# Side-chain replacements in a nanobody against a putative pterin-4-alpha-carbinolamine dehydratase

The starting design was a 120-residue nanobody modelled against a largely helical surface of a putative pterin-4-alpha-carbinolamine dehydratase from Sphaerotilaceae. Binding was never measured; every structure and outcome here is a computed prediction.

Starting design: QVQLQESGGGLVQPGGSLRLSCAASGSDDIILNMGWYRQAPGKQREQVATIIYRVMKDYADSVKGRFTISRDNAKNTVYLQMNSLKPEDTAVYYCNARVLLTLTSTEDSWGQGTQVTVSS

Target: MTLADLPTHCSNEVTALSEAEVSDLLDQISGWRLTQGALERRINFPNFHQTMAFVNAVAQLANEQDHHPDMHIAYGRCVVRFNTHSVRGISVNDFICAQLVNAMQPTSA

Modelled complex:
């Protein structure tokens, strides 16, 4: 299973990924790990203003995808966690959203 | 493919203001970023302002406090309000959109550019 072949939009029709499928996709995605049943990434910022700008961007993404993370927010840090409660595990939706979070970068010239 | 239509450039005196507009159309692909870049003669193109996922704003240090990027989601349009313009702001300003092609690949689309000239 290749991360690039996943759809760019989450759907309601998903199943739990096997342990092997999760491991394979984790090897292809930067900065995420499986921790206590969720895909988790910790992201640091210089200040709270920039942290909250990121949090609001993730919120916009989640609302557009209709797939929402847990987020733990501190002054200069956000921990983003995705799982899929309806399948009691990890689905492709979790990887779609995780990769979309990674794609949040300023455009360079 | 996303198409970008820019407007709003022109000639203005130092200290003046201009407002640039860029409308995006022609695609259902996810637009990750929209923003403005500029290129003066003999210089490399540089970022001016970017808005990410319609909310997260990033500015070049040289324009902070003077330029404001904003977005009208209903029109899929971004604006650049440029206040307190200086001669060094003279450049061709390009609208940019970064579009998600696959989950792991992106493509930049560029407008034609609009000339901003700040001169006495």
């Amino acid at each position: 299973m290749t991360l690039a072949d996943l759809p760019t939009h989450c759907s309601n029709e998903v199943t739990a990924l096997s342990e092997a499928e999760v491991s394979d996709l984790l090897d292809q995605i930067s900065g995420w790990r499986l921790t206590q049943g969720a895909l988790e990434r910790r992201i640091n910022f210089p200040n709270f203003h920039q942290t909250m700008a990121f949090v609001n961007a993730v919120a916009q993404l989640a609302n557009e995808q209709d797939h929402h993370p847990d987020m733990h927010i501190a002054y200069g840090r956000c921990v983003v966690r995705f799982n899929t409660h309806s399948v009691r595990g990890i689905s492709v939706n979790d990887f779609i959203c995780a990769q979309l979070v990674n794609a949040m970068q300023p455009t360079s010239a | 493919q996303v198409q970008l239509q820019e407007s709003g450039g022109g000639l203005v005196q130092p200290g003046g203001s201009l407002r640039l507009s860029c409308a995006a159309s022609g695609s259902d692909d996810i637009i990750l970023n929209m923003g403005w870049y500029r290129q003066a003669p003999g210089k490399q193109r540089e970022q001016v302002a970017t808005i990410i996922y319609r909310v997260m704003k990033d500015y070049a240090d040289s324009v902070k406090g003077r330029f404001t990027i904003s977005r009208d989601n209903a029109k899929n349009t971004v604006y650049l309000q440029m206040n307190s313009l200086k001669p060094e702001d003279t450049a061709v300003y390009y609208c940019n959109a970064r579009v998600l092609l696959t989950l792991t690949s992106t493509e930049d689309s560029w407008g034609q550019g609009t000339q901003v000239t700040v001169s006495s």

Numbering is sequential along each chain and follows no antibody scheme. Residues belong to the binder unless marked as the target's.

The first binding loop, CDR1, lay against target Thr8, His9 and Ala103. CDR2 covered the helix running from target Ala53 to Glu64, and CDR3 placed Leu103 among target Leu3, Leu6, Ile96, Gln99 and Leu100. Each candidate was made from the best design so far, and its replacements were carried forward only if predicted binding improved.

## Leu32Val, Arg98Leu and Thr102Tyr

Leu32 touched target Ala103, Arg98 lay against target Thr107, and Thr102 grazed target Ala4 and Thr8. If these replacements were applied, binding was predicted to go down. Val32 made only faint contact, Leu98 had no stable partner, and Tyr102 added nothing. Tyr37 also lost its hydrogen bond to target Thr107, suggesting that this edge of the interface had loosened.

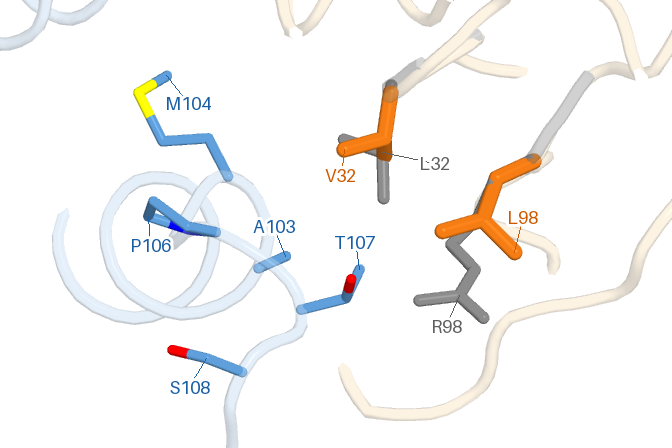
Arg98Leu and Leu32Val near target Ala103, Met104 and Thr107, with old side chains gray, new ones orange and target residues blue. In every panel, a dashed line is a polar contact in that particular model; the text goes by what most predictions agree on, which may be fewer bonds.

## Asn33Thr, Arg98Thr and Thr104Trp

Asn33 hydrogen-bonded to target Gln105 and Thr107, Arg98 touched target Thr107, and Thr104 met target Leu3 and Ala4. Placed in the starting design, the replacements shifted predicted binding very unfavorably. Trp104 additionally reached target Gln99, but both new threonines and Tyr37 were left without steady contact, which probably outweighed that gain.

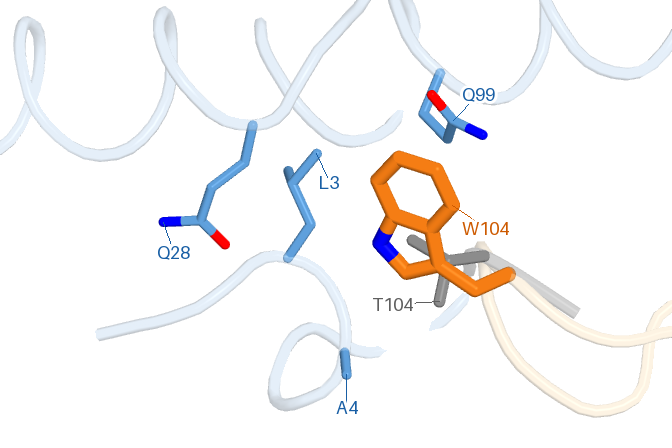
Thr104Trp beside target Leu3, Ala4 and Gln99.

## Arg54Lys and Val55Tyr

Arg54 formed a salt bridge with target Glu64, and Val55 rested on target Asn56 and Ala57. Against the starting design, this candidate won on predicted binding and became the best design so far. Tyr55 extended to target Ala53 and Tyr53 gained contact with target Glu64, although the salt bridge and the hydrogen bonds to the backbone of target Gln105 and Thr107 disappeared. Broader coverage of the helix by an aromatic ring may have compensated, but the replacements were not separated here.

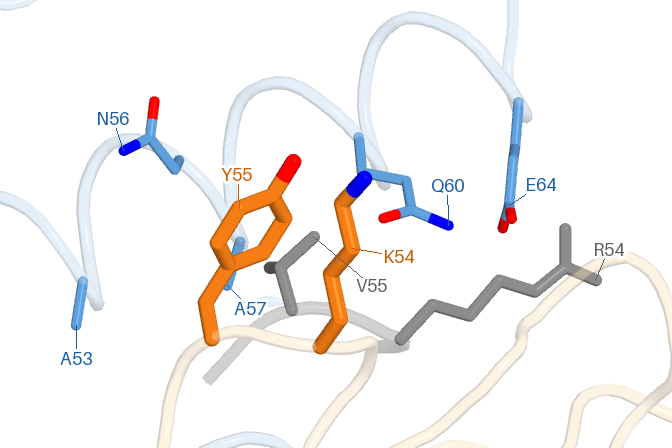
Val55Tyr and Arg54Lys along target Ala53, Asn56, Ala57 and Glu64.

## Leu32Phe, Thr102Val and Leu103Glu

Leu32 contacted target Ala103, Thr102 skimmed target Ala4 and Thr8, and Leu103 occupied the hydrophobic patch around target Ile96. Predicted binding after the replacements was far worse than that of the best design so far. The candidate could not be placed reliably on the target. Putting a carboxylate among nonpolar side chains is costly and was a plausible cause.

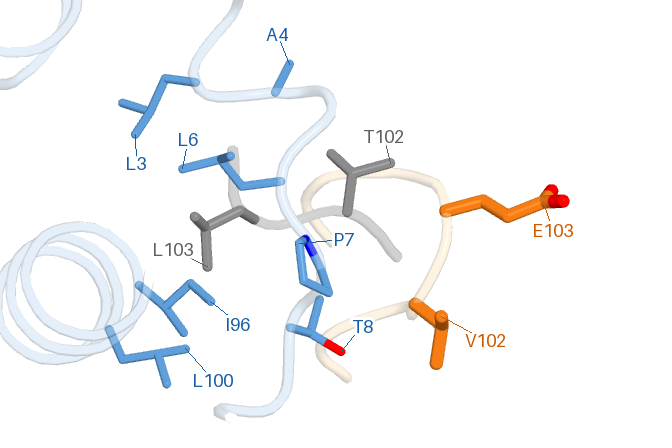
Leu103Glu and Thr102Val laid onto the earlier design's pose, near target Leu3, Leu6 and Ile96.

## Tyr53Met

Tyr53 lay along target Ala57, Gln60 and Leu61 and hydrogen-bonded to target Glu64. If methionine took its place, binding was predicted to stay about flat, so tyrosine remained. Met53 kept these partners except target Glu64, while Lys54 gained a backbone hydrogen bond to target Gln60. A flexible nonpolar chain apparently served about as well as the ring.

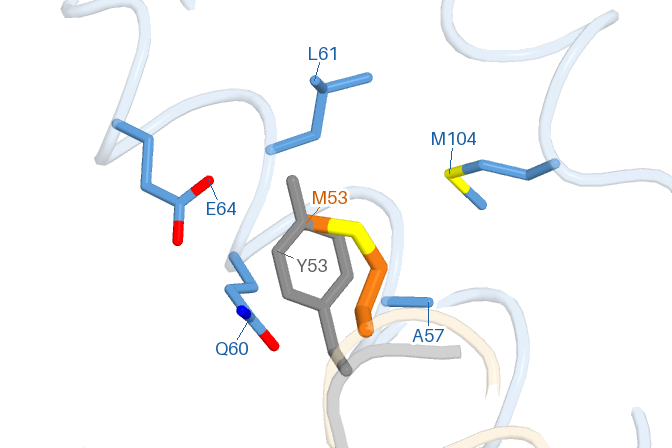
Tyr53Met among target Ala57, Gln60, Leu61 and Glu64.

## Tyr55His, Leu100His and Leu103Phe

Tyr55 covered target Ala53, Asn56 and Ala57, binder Leu100 touched target Thr8, and Leu103 sat in the hydrophobic patch. Introduced into the best design so far, the replacements moved predicted binding sharply downward. No dependable arrangement of the complex emerged, so contacts could not show which replacement was responsible.

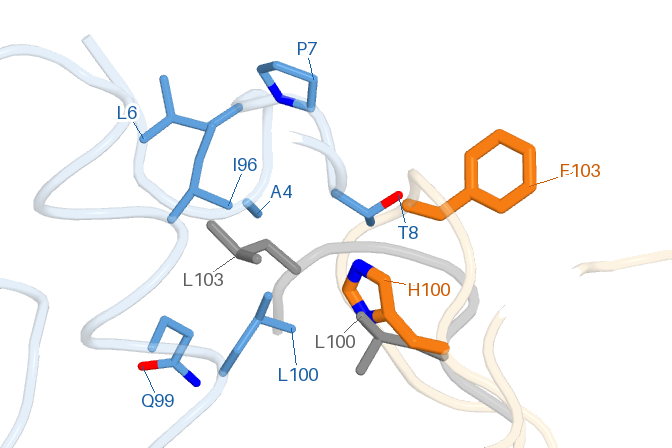
Leu103Phe and Leu100His laid onto the earlier design's pose, near target Leu6, Thr8 and Ile96.

## Ile30Tyr, Leu32Ile and Tyr55Asp

Ile30 met target Thr8 and His9, Leu32 met target Ala103, and Tyr55 lay on the target helix. Against the best design so far, the candidate was predicted to lose on binding. Tyr30 and Ile32 kept the same partners, whereas Asp55 only brushed target Gln60. Lost helix coverage was the likeliest cost, despite a new salt bridge from Lys54 to target Glu64.

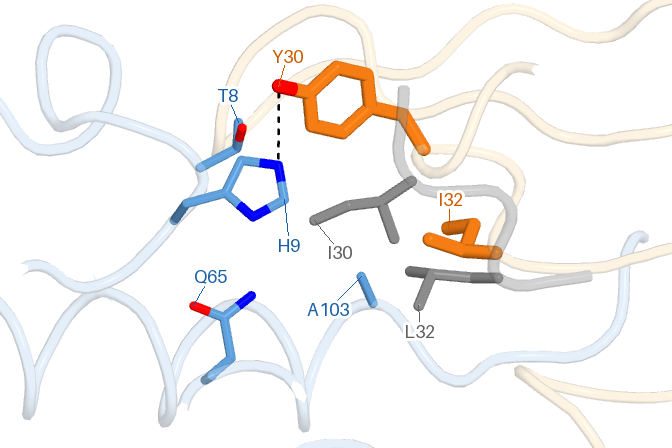
Ile30Tyr and Leu32Ile near target Thr8, His9 and Ala103.

## Ile52Leu and Tyr55Ser

Ile52 leaned on target Met104, and Tyr55 on target Ala53, Asn56 and Ala57. Modelled binding after the replacements was far below that of the best design so far. Leu52 still met target Met104, but Ser55 hardly reached the helix. Serine was probably too small, although altered branching at position 52 may also have mattered.

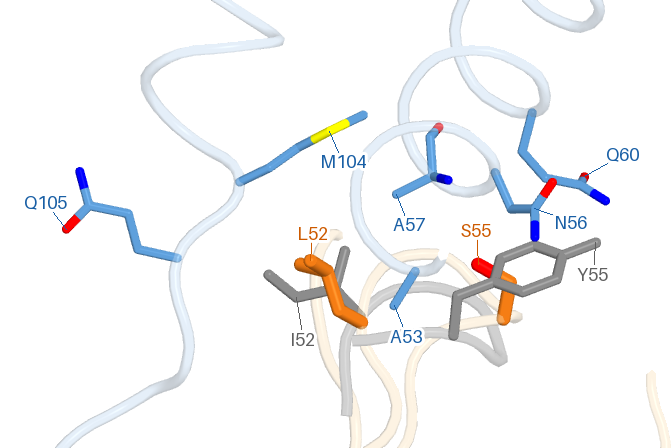
Tyr55Ser and Ile52Leu with target Ala53, Asn56, Ala57 and Met104.

## Asp28Arg

Asp28, in CDR1, had no lasting contact with the target. If its charge was reversed with arginine, binding was expected to stay roughly level, and the replacement was not kept. Arg28 found no partner either, consistent with a position outside the interface.

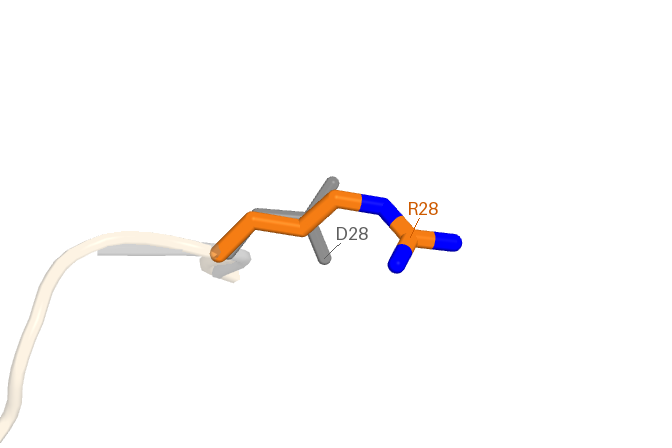
Asp28Arg, with no target residue close enough to be drawn.

## Ile30Thr and Leu100Phe

Ile30 rested against target Thr8 and His9, and binder Leu100 against target Thr8. Placed in the best design so far, the pair shifted computed binding unfavorably. Phe100 moved onto target Leu100 and Ala103, Thr30 retained only glancing contact, and Tyr55 lost target Ala57. The smaller, more polar threonine may have cost useful packing, but neither replacement was isolated.

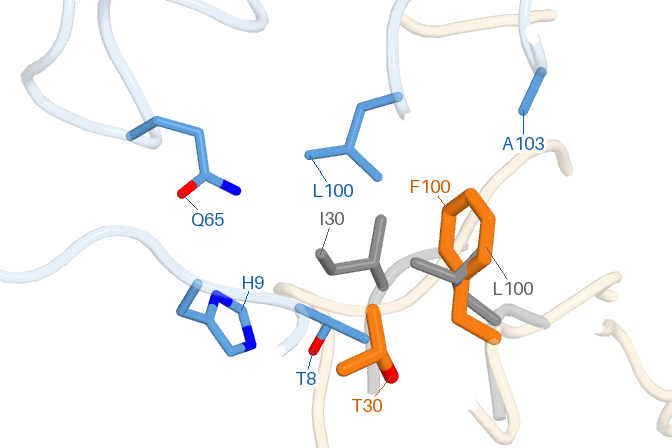
Ile30Thr and Leu100Phe near target Thr8, His9, Leu100 and Ala103.

## Asp28Arg, Asp29Arg and Tyr53Met

Neither aspartate held the target steadily, while Tyr53 contacted target Ala57, Gln60, Leu61 and Glu64. Against the best design so far, the candidate was predicted to win on binding, and all three replacements were carried forward. Met53 exchanged target Glu64 for target Met104, Ile52 touched target Pro106, and Lys54 made a backbone hydrogen bond to target Gln60.

Asp28Arg and Tyr53Met had each tied alone, pointing to Asp29Arg or the combination. Neither arginine engaged the target, so contacts did not explain their role.

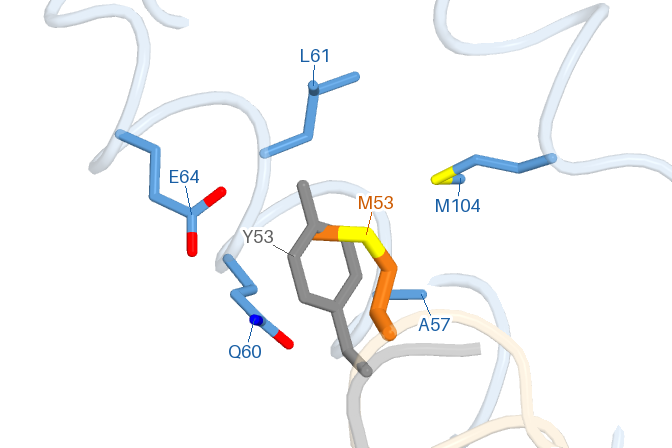
Tyr53Met with target Ala57, Gln60, Leu61 and Met104.

## Ile52Leu, Tyr55Phe and Leu103Met

Ile52 touched target Met104 and Pro106, Tyr55 spanned target Ala53 to Gln60, and Leu103 occupied the hydrophobic patch. Predicted binding afterward was far worse than that of the best design so far. Leu52 lost target Pro106 and Phe55 lost target Ala53, while Met103 added target Pro7 and a backbone hydrogen bond to target Gln99. Such conservative changes suggested that precise shape mattered, without revealing where.

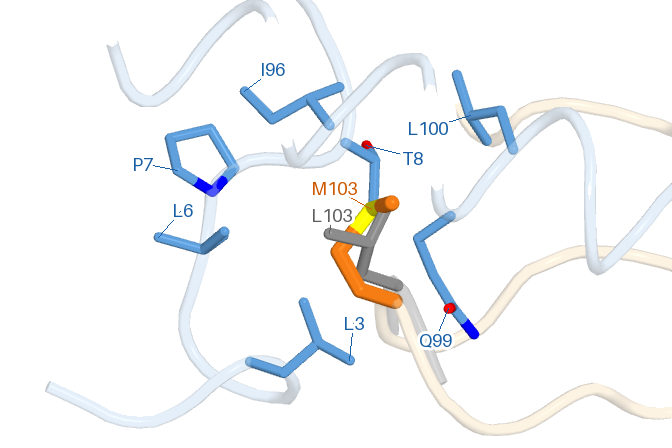
Leu103Met among target Leu6, Pro7, Ile96 and Gln99.

## Arg98Leu and Leu103Phe

Arg98 now hydrogen-bonded to target Thr107, and Leu103 contacted target Leu6, Thr8, Ile96, Gln99 and Leu100. If both were replaced, binding was predicted to fall steeply. Leu98 lost the hydrogen bond, and although Phe103 kept leucine's partners, Thr104 lost target Gln99. The missing polar contact, the bulkier ring or both could have been responsible.

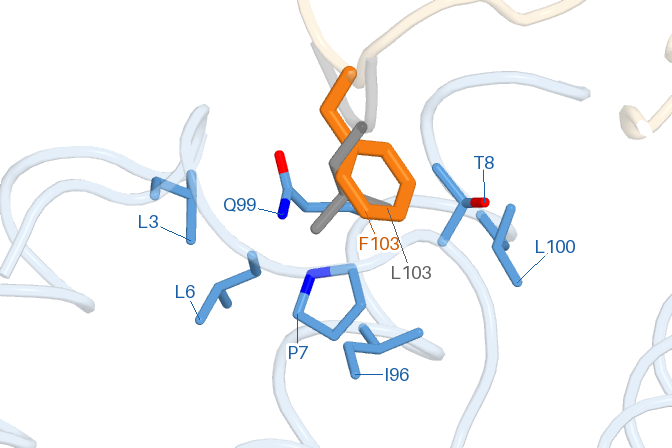
Leu103Phe among target Leu6, Thr8, Ile96 and Leu100.

## Tyr55Asn and Leu103Ile

Tyr55 covered target Ala53, Asn56, Ala57 and Gln60, and Leu103 lay in the hydrophobic patch. Placed in the best design so far, the replacements shifted modelled binding very unfavorably. Asn55 merely skimmed the helix, whereas Ile103 added target Ala4 and a backbone hydrogen bond to target Gln99. Losing the ring offered the clearer explanation, though isoleucine may also have fitted poorly.

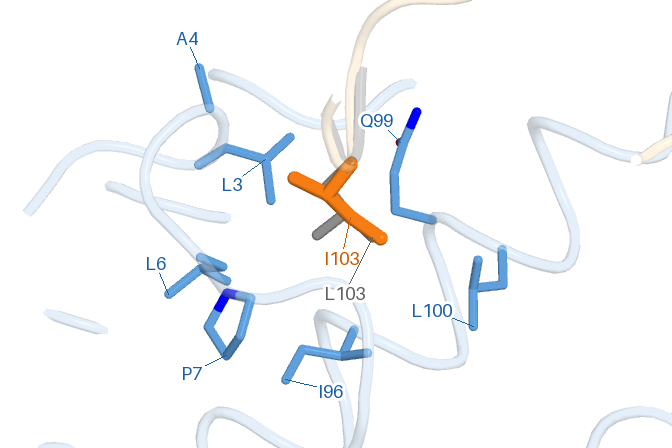
Leu103Ile near target Ala4, Leu6, Ile96 and Gln99.

## Tyr55Val

This replacement restored the starting residue where Tyr55 touched target Ala53, Asn56, Ala57 and Gln60. Against the best design so far, it lost on predicted binding. Val55 reached only target Asn56 and Ala57, and Lys54 traded its hydrogen bond to target Gln60 for a salt bridge with target Glu64. This single change showed that tyrosine itself contributed, probably by covering more of the helix.

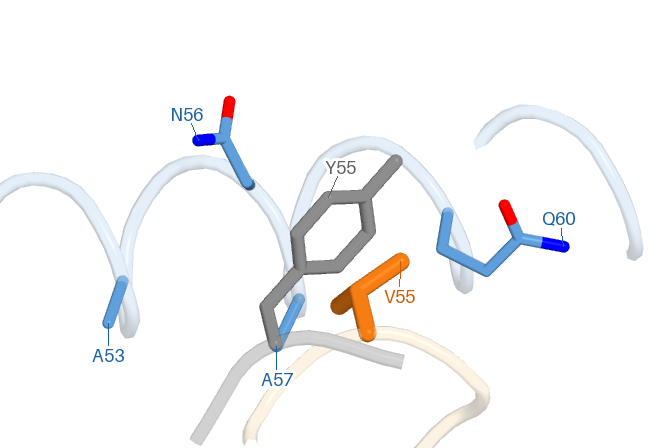
Tyr55Val against target Ala53, Asn56, Ala57 and Gln60.

## Ile52Leu and Thr102Phe

Ile52 contacted target Met104 and Pro106, and Thr102 lightly touched target Ala4 and Thr8. Computed binding after the replacements was far poorer than that of the best design so far. Phe102 gained nothing, Leu52 lost target Pro106, and Tyr55 lost target Ala53. Every candidate containing Leu52 had fared badly, hinting that isoleucine helped position CDR2, but that replacement was never tested alone.

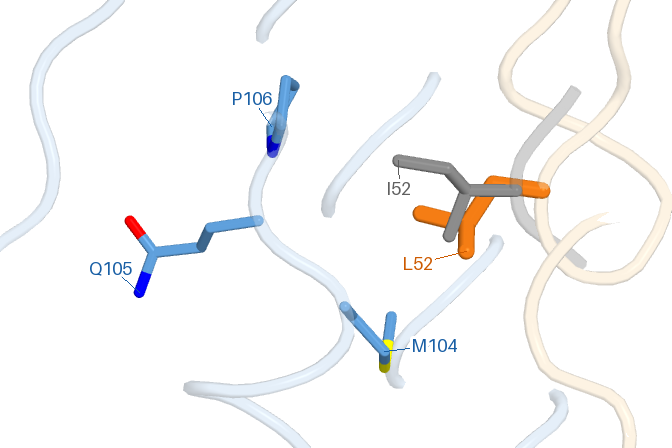
Ile52Leu beside target Met104, Gln105 and Pro106.

## Leu100Phe

Binder Leu100 lay against target Thr8. If phenylalanine replaced it, binding was predicted to go up, and this candidate became the best design so far. Phe100 settled on target Leu100 and Ala103, Leu32 shifted from target Ala103 to target Leu100, and framework Asn73 hydrogen-bonded to target Gln60. The ring probably found a more hydrophobic surface. This cast suspicion on Ile30Thr in the earlier pairing, although the surrounding design had also changed.

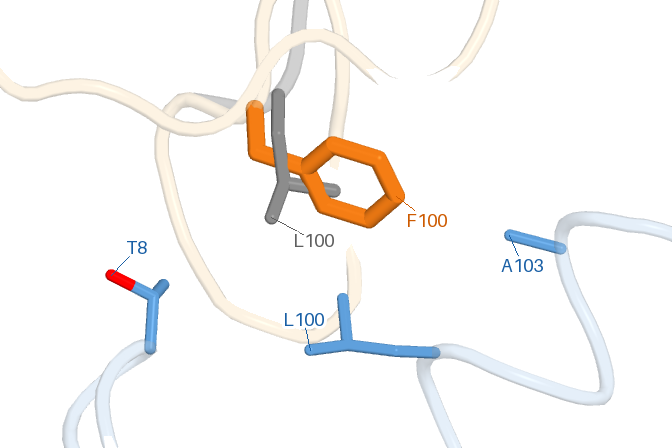
Leu100Phe with target Thr8, Leu100 and Ala103.

## Leu103Phe

Leu103 nestled among target Leu3, Leu6, Thr8, Ile96, Gln99 and Leu100. Placed in the best design so far, phenylalanine caused a large unfavorable shift in predicted binding. Both Phe103 and Thr104 lost target Leu3, and Phe100 lost target Leu100. The rigid ring was probably too bulky to fit without disturbing its neighbors.

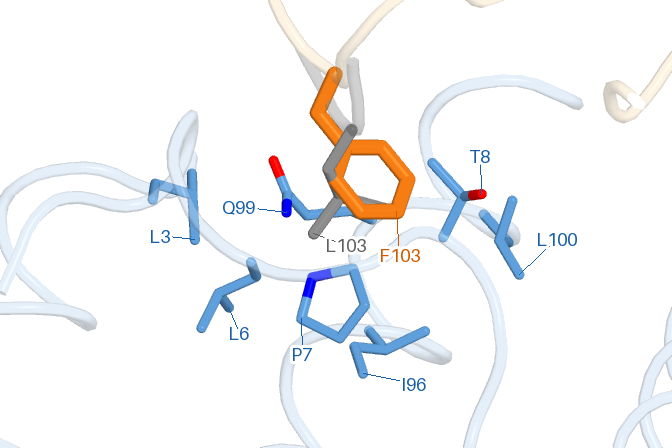
Leu103Phe among target Leu3, Leu6, Ile96 and Leu100.

## The best design and what the target favored

The best design overall carried Asp28Arg, Asp29Arg, Tyr53Met, Arg54Lys, Val55Tyr and Leu100Phe. Its predicted binding was far better than that of the starting design, and its interface was modelled with confidence.

Final design: QVQLQESGGGLVQPGGSLRLSCAASGSRRIILNMGWYRQAPGKQREQVATIIMKYMKDYADSVKGRFTISRDNAKNTVYLQMNSLKPEDTAVYYCNARVFLTLTSTEDSWGQGTQVTVSS

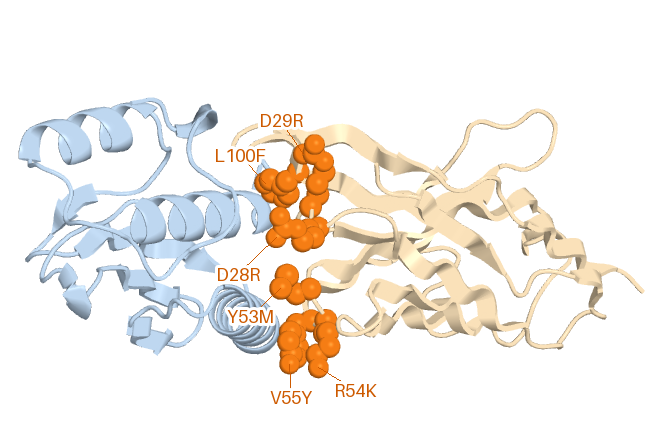
The whole final complex, with the target pale blue, the binder pale orange and side chains that differ from the start as orange spheres.

The predictions favored closely fitted, mostly nonpolar contact in two regions. In CDR3, they favored leucine at position 103 for the patch around target Leu6 and Ile96, and phenylalanine at position 100 over target Leu100 and Ala103. In CDR2, they favored tyrosine at position 55 across target Ala53, Asn56 and Gln60. Ile30, Leu32, Ile52 and Met56 supplied further packing, and position 53 accepted tyrosine or methionine. Lys54 and Asn73 provided hydrogen bonds to target Gln60, while the salt bridge to target Glu64 was dispensable. Any benefit of the CDR1 arginines remained unexplained.

The predictions argued most directly against phenylalanine at position 103 and valine at position 55. Every other replacement of Leu103 or Tyr55 also appeared in a losing candidate, as did every change to Ile30, Leu32, Asn33, Ile52, Arg98, Thr102 or Thr104, though always alongside other replacements. Added contacts alone did not ensure better predicted binding, and larger side chains appeared to help where there was target surface for them to cover.